The target was the DUF1492 domain-containing protein from Aerococcus.

Target sequence: MFYIPPIDEEKTAKKADSILSDYDRLRRLSGYQGRLVANYRYTPEKHVKNAGNYSEDLIEIREEAKAKVLEIENAIDLVEPELGKILEKKYIKHFKNTDIYREYYYSESTFYRFLKKAQIQFAEAFKGGELLCFKNETDRITWN

Starting minibinder sequence: DISEIRRALFYAMRRYASEEDREAILKYLRRLRRLFKDGEITRAEYARAMYRALRRLIRRVKS

Backbone model:
């Protein structure tokens, strides 16, 4: 196994949290229901409910938002299943942290350890590792 | 540990894989994840399969 640069886990988890927290805003901006939301709740409306083209600028904004939503969903699908469920509950279904760790019978410290692990795995998968932060900035060049 | 193997595979894909190879590996990883989630393979088999994918990718770089 070859050398892998050490990751700054705290910074990386924070960046993952930021992107994941933006999921609902981006989903609504895009007009796209989101695959992970649809799996949680039935919605009879089509994901392309906007009937008209309001402007080229608005179309571009919506398409960029949809692309980000798809990237978030694809990265969650690459996280280990148990950890991915934590991400879905927290960021997609908006369960309170206390509700999540009570459901799984985790202590609070265990929950936050697994949440951090999930956020890092998300960051590894999101757009080829774009969210990864390194303890040594020169290692970013090695990663790329 | 699965976390370490997984991190190594994503690193190798980013650094060495063509876009085509990356897409194929990601599709394979999604299938492995589903098999593990559904109980059709063990955690050890899941980890071993990821390690084999990493080794195949590294071998192509060396040749």
């Amino acid at each position: 196994m070859f050398y892998i640069p050490p990751i700054d886990e705290e910074k990386t988890a924070k960046k993952a949290d930021s992107i994941l927290s933006d999921y609902d805003r981006l989903r609504r901006l895009s007009g796209y229901q989101g695959r992970l939301v649809a799996n949680y709740r039935y919605t009879p409306e089509k994901h392309v409910k906007n009937a008209g083209n309001y402007s080229e600028d608005l179309i571009e904004i919506r398409e960029e938002a949809k692309a980000k939503v798809l990237e978030i969903e694809n990265a969650i699908d690459l996280v280990e299943p148990e950890l991915g469920k934590i991400l879905e509950k927290k960021y997609i279904k908006h369960f309170k942290n206390t509700d999540i760790y009570r459901e799984y019978y985790y202590s609070e410290s265990t929950f936050y350890r697994f949440l951090k692990k999930a956020q890092i795995q998300f960051a590894e998968a999101f757009k080829g590792g774009e969210l990864l932060c390194f303890k040594n900035e020169t290692d970013r060049i090695t990663w790329n | 540990d699965i976390s370490e193997i997984r991190r190594a595979l994503f690193y190798a894909m980013r650094r060495y894989a063509s876009e085509e190879d990356r897409e194929a590996i990601l599709k394979y990883l999604r299938r492995l994840r589903r098999l593990f989630k559904d109980g059709e393979i063990t955690r050890a088999e899941y980890a071993r399969a990821m390690y084999r994918a990493l080794r195949r990718l590294i071998r192509r770089v060396k040749s």

All structures and binding outcomes described here were predicted by computation, and none was measured.

Design 1 introduced p.Tyr11Met into the binder's first helix and was predicted to bind far more tightly than the starting design. With tyrosine, the model had found no reliable binding arrangement, whereas Met11 lay against target Pro5, Phe134 and Trp143. A flexible, nonpolar side chain probably fitted this hydrophobic patch better than a rigid ring. This design became the parent sequence.

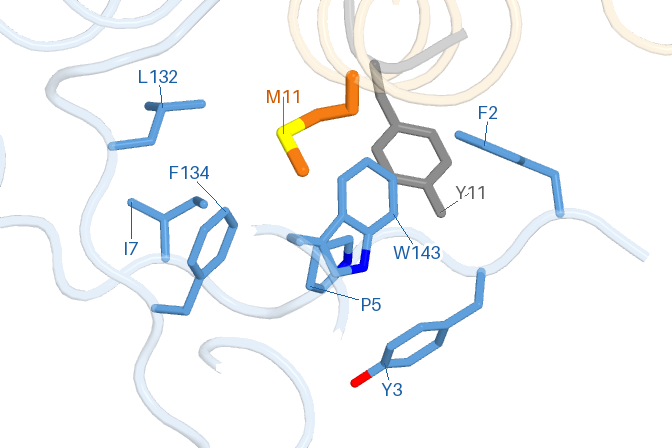
The p.Tyr11Met site with target residues including Pro5, Phe134 and Trp143, showing the old side chain in gray, the new one in orange and the target's residues in blue. Here and below, any dashes link polar atoms that lie close in one sampled model; the text follows the consensus of the predictions, so the two can differ.

For p.Ile2Lys, also in helix 1, predicted binding was looser than that of the parent sequence. Ile2 had only grazed target Glu80, while lysine formed a salt bridge with it, and binder Ala8 gained contact with target Phe2. These gains did not explain the decline, and the mutation was dropped.

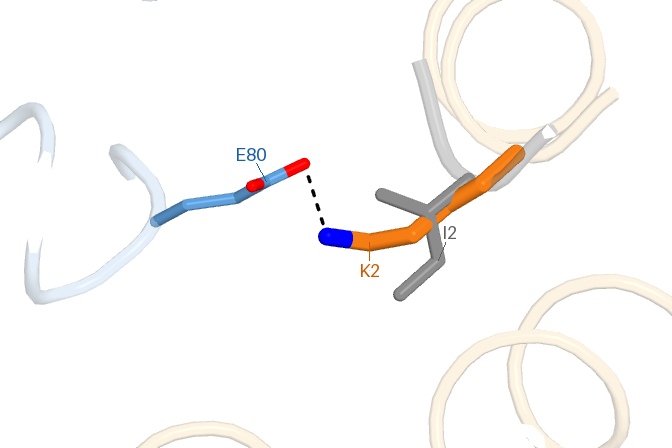
The p.Ile2Lys site beside target Glu80.

Once p.Leu26Phe was made in helix 2, the modelled interaction was weakened. Both side chains rested on target Leu78, but binder Arg33 lost its packing against that residue. The larger ring may have crowded the site, and leucine was retained.

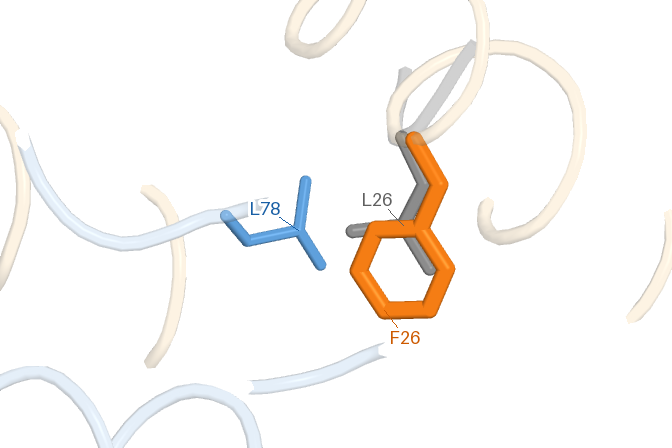
The p.Leu26Phe site beside target Leu78.

Combining p.Ala12Pro, p.Arg14Phe and p.Arg33Tyr yielded a binder expected to grip far less firmly, with no dependable placement on the target. In the parent sequence, Ala12 had touched target Phe2. Arg14 had hydrogen-bonded to target Gly129, Trp143 and Asn144, and Arg33 to the backbone of target Asp77 and Val79. Proline disrupts helices and phenylalanine's side chain cannot form such bonds, but no single cause was isolated. The set was discarded.

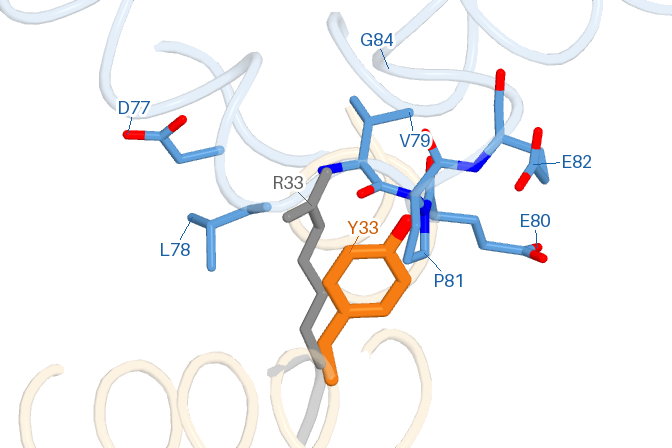
The p.Arg33Tyr variant laid onto the parent's pose, near target Asp77, Leu78, Val79 and Pro81.

The variant carrying p.Arg7Glu, p.Arg33Lys and p.Ile58Leu was a far worse predicted binder than the parent sequence, and could not be positioned with confidence. Arg7 had formed salt bridges with target Glu9 and Glu124, so glutamate would be expected to meet repulsion. The backbone bonds of Arg33 and the packing of Ile58, in helix 3, on target Phe2 could also have suffered. None of the mutations was kept.

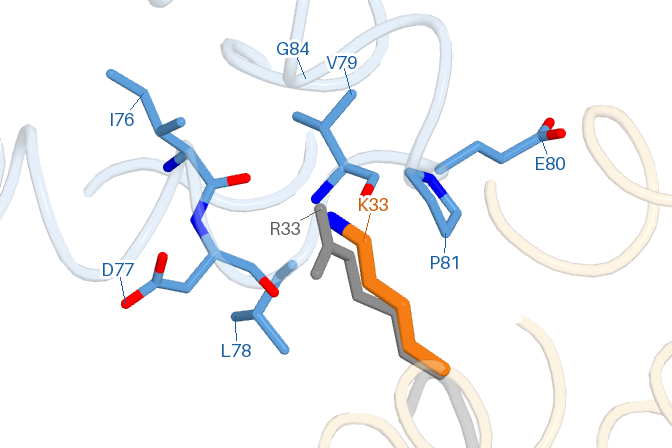
The p.Arg33Lys variant laid onto the parent's pose, near target Asp77, Val79 and Pro81.

In design 6, p.Ile58Val left predicted binding about the same. The shorter valine scarcely reached target Phe2, on which isoleucine had rested, suggesting that close packing there was not essential. The parent sequence was unchanged.

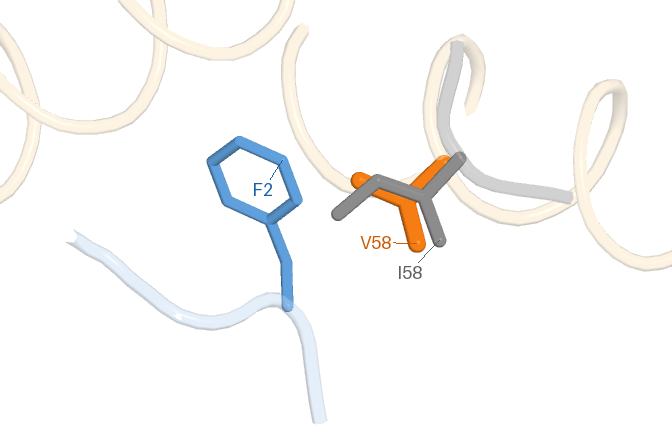
The p.Ile58Val site beside target Phe2.

For p.Arg15Pro, p.Lys37Arg and p.Lys62Gln together, computed binding was far looser, and no credible complex emerged. Arg15 had lain against target Trp143 and Lys37 against target Pro81, while Lys62 had brushed target Met1. Proline within helix 1 was a plausible cause, although it was not tested alone. All three were rejected.

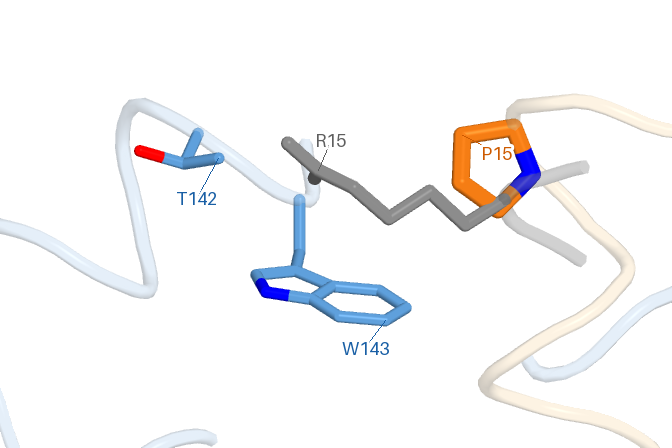
The p.Arg15Pro variant laid onto the parent's pose, near target Thr142 and Trp143.

With p.Arg33Asn in helix 2, the predicted interaction was strengthened. Asparagine kept arginine's hydrogen bonds to the backbone of target Asp77 and Val79 and added one to that of Leu78, while its packing narrowed to Pro81. A short amide apparently suited this exposed backbone better than a long charged chain. Binder Arg6 also traded its bonds to target Gln121 and Glu124 for packing on Val79 and Glu80. This design became the parent sequence.

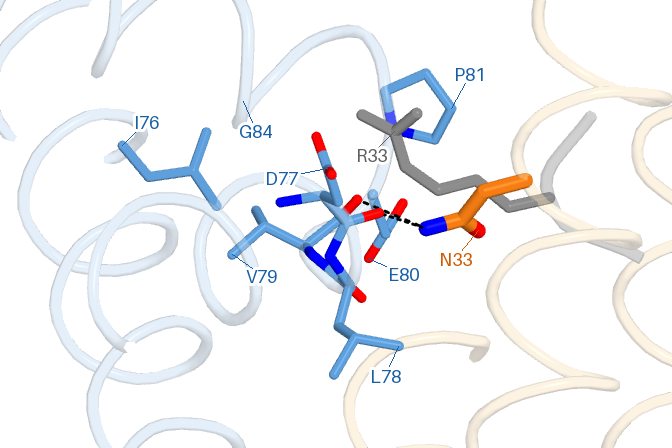
The p.Arg33Asn site beside target Asp77, Leu78, Val79 and Pro81.

Adding p.Ile2Val, p.Arg15Gln and p.Phe36Tyr yielded a binder predicted to grip about as firmly as the parent sequence. Val2 and Gln15 preserved contacts with target Glu80 and Trp143, respectively. Tyr36, in helix 2, stayed on target Pro81 and added a hydrogen bond to Glu82. Losses elsewhere, including binder Met11 against target Pro5, may have offset the gains. The set was not carried forward.

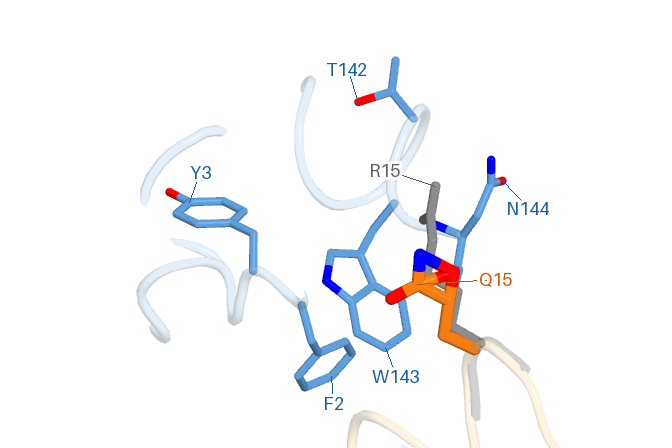
The p.Arg15Gln site in design 9, with target residues including Phe2, Tyr3 and Trp143.

The variant with p.Ile2Val, p.Arg15Gln and p.Leu26Ile was a worse predicted binder and was set aside. Val2 and Ile26 still met target Glu80 and Leu78, respectively, but Gln15 only skimmed target Trp143 and nearby residues. Binder Met11 lost contact with Trp143, and Arg14 lost its bonds to the backbone of target Gly129 and Trp143. Comparison with design 9 pointed to Ile26 or the absence of Tyr36, without separating them.

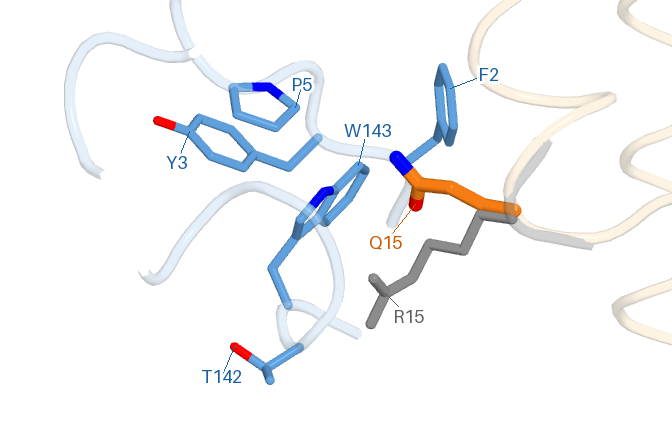
The p.Arg15Gln site in design 10, with target residues including Phe2, Pro5 and Trp143.

In design 11, p.Arg14Asn, p.Arg15Gln and p.Phe36Tyr made the binder adhere more tightly in the prediction. Where Arg14 had reached target Gly129, Phe134, Trp143 and Asn144, Asn14 hydrogen-bonded to the backbone of Glu124 and Gly128. Gln15 left target Trp143 to bond with the backbone of Asp139 and Ile141 and lie against Arg140. Tyr36 kept phenylalanine's contact with target Pro81, and binder Met11 and Tyr16 both engaged target Ile141.

The amides seemed to let helix 1 settle against the target's C-terminal loops. Design 9 had shared Gln15 and Tyr36 without a gain, which hinted at a role for Asn14, but it also differed at position 2. All three mutations entered the parent sequence.

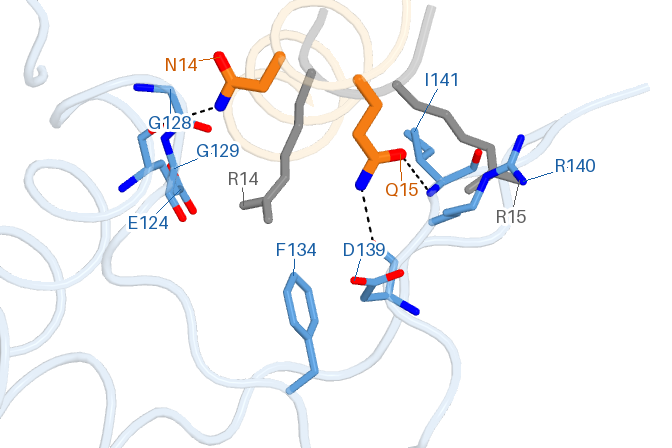
The p.Arg14Asn and p.Arg15Gln sites with target residues including Glu124, Gly128, Asp139, Arg140 and Ile141.

For p.Arg6Leu in helix 1, predicted binding was far looser than that of the new parent sequence. Leucine still touched target Val79 and Gln121, but lost arginine's contact with Glu80 and its hydrogen bonds to Gln121 and the Leu78 backbone. Binder Met11 also shifted from target Pro5 and Phe134 to Ile4 and Ile7. Arginine's polar tip appeared to anchor the helix, and it was retained.

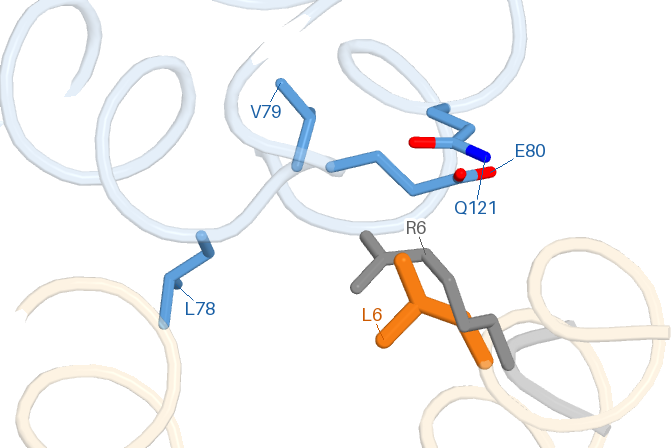
The p.Arg6Leu site with target Leu78, Val79, Glu80 and Gln121.

Once p.Arg30Lys was made in helix 2, the modelled interaction remained about as strong. Arginine had made marginal contact with target Leu78, whereas lysine lay against it and hydrogen-bonded to Asn74. Either basic residue seemed acceptable at this edge of the interface, and the mutation was not adopted.

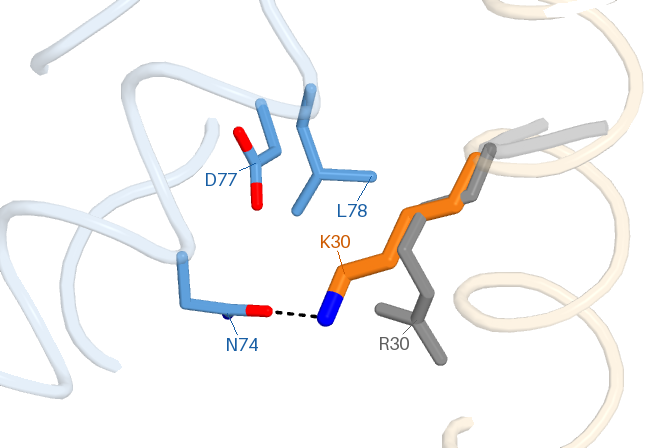
The p.Arg30Lys site in design 13, with target Asn74, Asp77 and Leu78.

Together, p.Ile2Val, p.Arg30Lys and p.Ile58Leu yielded a binder expected to grip less firmly. Val2 sat closer against target Glu80, and Lys30 again bonded to target Asn74. Leu58 kept target Phe2 but lost isoleucine's contact with Trp143, and binder Met11 left target Pro5, Phe134 and Ile141. Because Lys30 alone had been neutral, the other mutations or the combination probably disturbed this hydrophobic packing. The set was dropped.

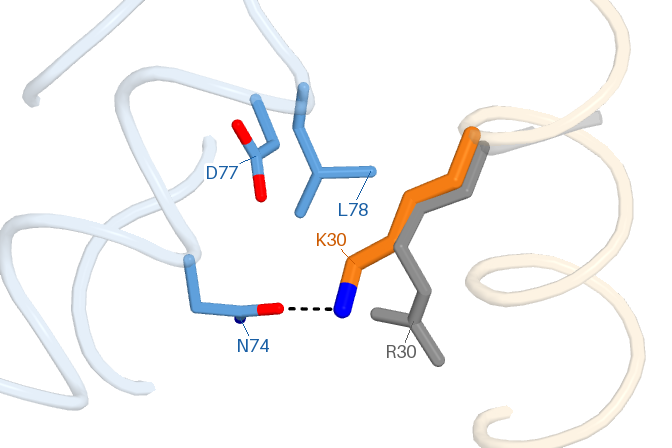
The p.Arg30Lys site in design 14, with target Asn74, Asp77 and Leu78.

The variant with p.Ile2Leu, p.Ala12Gln and p.Lys62Arg was a far worse predicted binder and was rejected. Leu2 rested on target Glu80, and Gln12 met target Phe2, whereas alanine had grazed Ile141 and Trp143. Arg62, in helix 3, only brushed target Met1 and lacked lysine's bond to the Asn144 backbone. Binder Met11 and Gln15 both lost their contacts with target Ile141. The larger residue at position 12 may have displaced that loop, but its effect was not isolated.

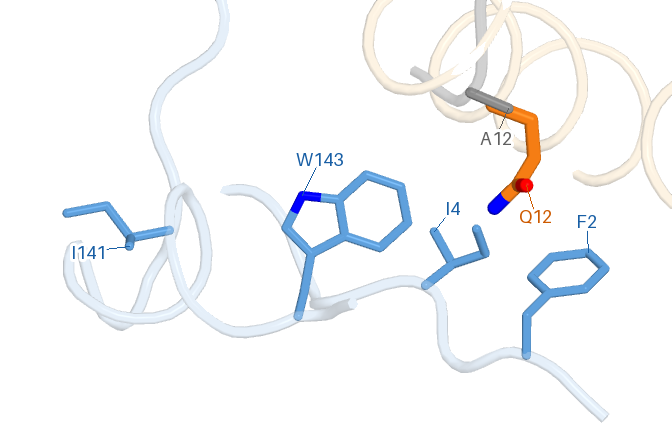
The p.Ala12Gln site with target Phe2, Ile4, Ile141 and Trp143.

In design 16, p.Ala47Gly left predicted binding essentially as before. This helix 3 position made no persistent target contact with either residue, consistent with the neutral result, although binder Met11 picked up target Ile4. Alanine was kept.

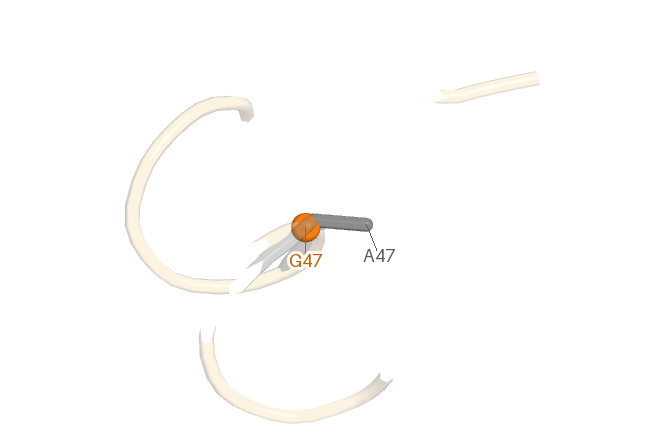
The p.Ala47Gly site, with no target residue close enough to be drawn.

For p.Arg7Leu in helix 1, computed binding was far looser. Leucine preserved arginine's packing on target Ile4, Ile7 and Glu124, but could not form its salt bridges with Glu9 and Glu124. Binder Arg6 moved to pair with target Glu124, and binder Asn14 lost its bond to that residue's backbone. Packing alone appeared insufficient, and the mutation was discarded.

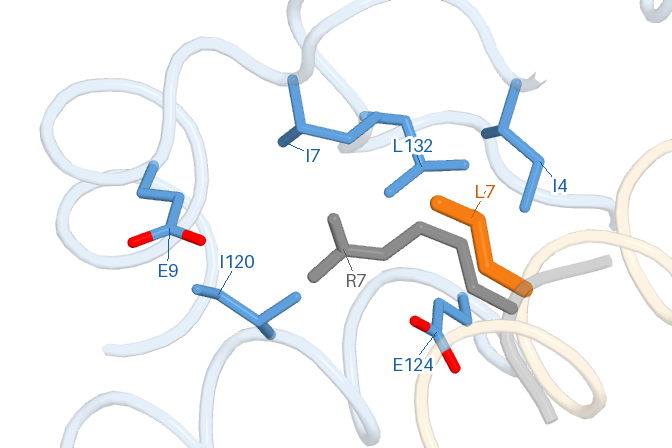
The p.Arg7Leu site with target residues including Ile4, Ile7, Glu9 and Glu124.

Once p.Arg7Thr was made, the predicted interaction was greatly weakened. Threonine touched and hydrogen-bonded to target Glu124, but lost the salt bridges and the packing on Ile4 and Ile7. Binder Gln15 also released target Arg140 and Ile141. Taken with the leucine result, this suggested that the site needed a long, positively charged side chain, and Arg7 was retained.

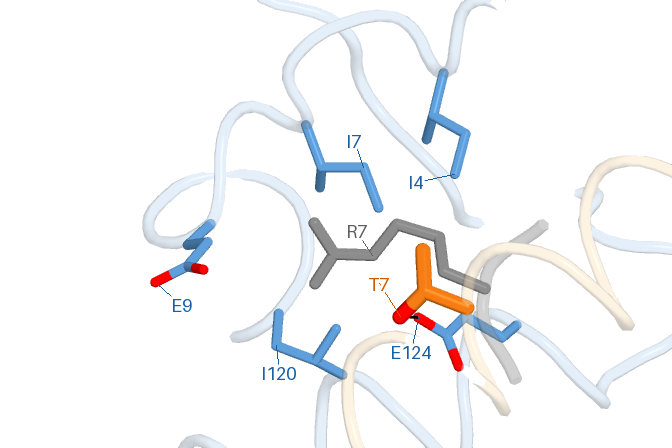
The p.Arg7Thr site with target residues including Ile4, Ile7, Glu9 and Glu124.

Design 11 was the best overall, carrying p.Tyr11Met, p.Arg14Asn, p.Arg15Gln, p.Arg33Asn and p.Phe36Tyr. It had a confidently modelled interface and was predicted to bind far better than the starting design.

Final sequence: DISEIRRALFMAMNQYASEEDREAILKYLRRLNRLYKDGEITRAEYARAMYRALRRLIRRVKS

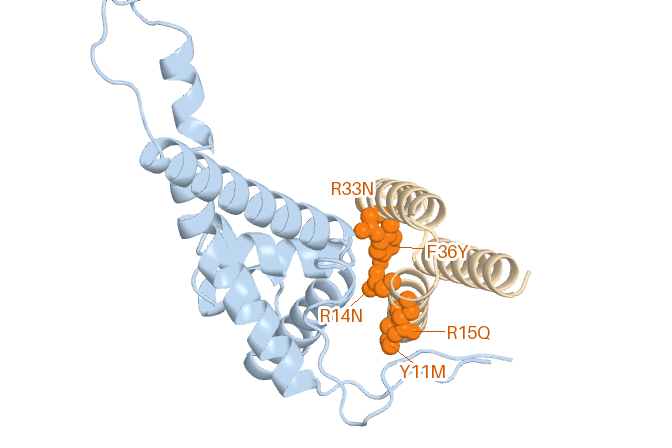
The whole final complex, with the target in pale blue, the binder in pale orange and side chains that differ from the start as orange spheres.

The predictions favored an interface carried mainly by binder helix 1. They called for arginine at position 7, to pair with target Glu9 and Glu124, and at position 6, to hydrogen-bond with target Gln121 and the Leu78 backbone. Position 11 favored flexible, nonpolar methionine against target Pro5, Phe134 and Ile141. Amide side chains suited the target's exposed backbone: Asn33 at Asp77 and Val79 and, as part of a combined change, Asn14 at Glu124 and Gly128 and Gln15 at Asp139 and Ile141. Supporting packing came from binder Phe10 and Leu26 on target Leu78, Tyr16 on Ile141 and Trp143, Tyr36 and Lys37 on Pro81, and Leu54 and Ile58 on Phe2.

The predictions disfavored uncharged replacements for Arg6 or Arg7, tyrosine at position 11, phenylalanine at 26 and lysine at 2. Prolines in helix 1 and glutamine at 12 also warranted caution, although they appeared only in combinations. Conservative single changes at positions 30, 47 and 58 made little difference, and a new salt bridge or hydrogen bond at the edge of the interface did not by itself improve predicted binding.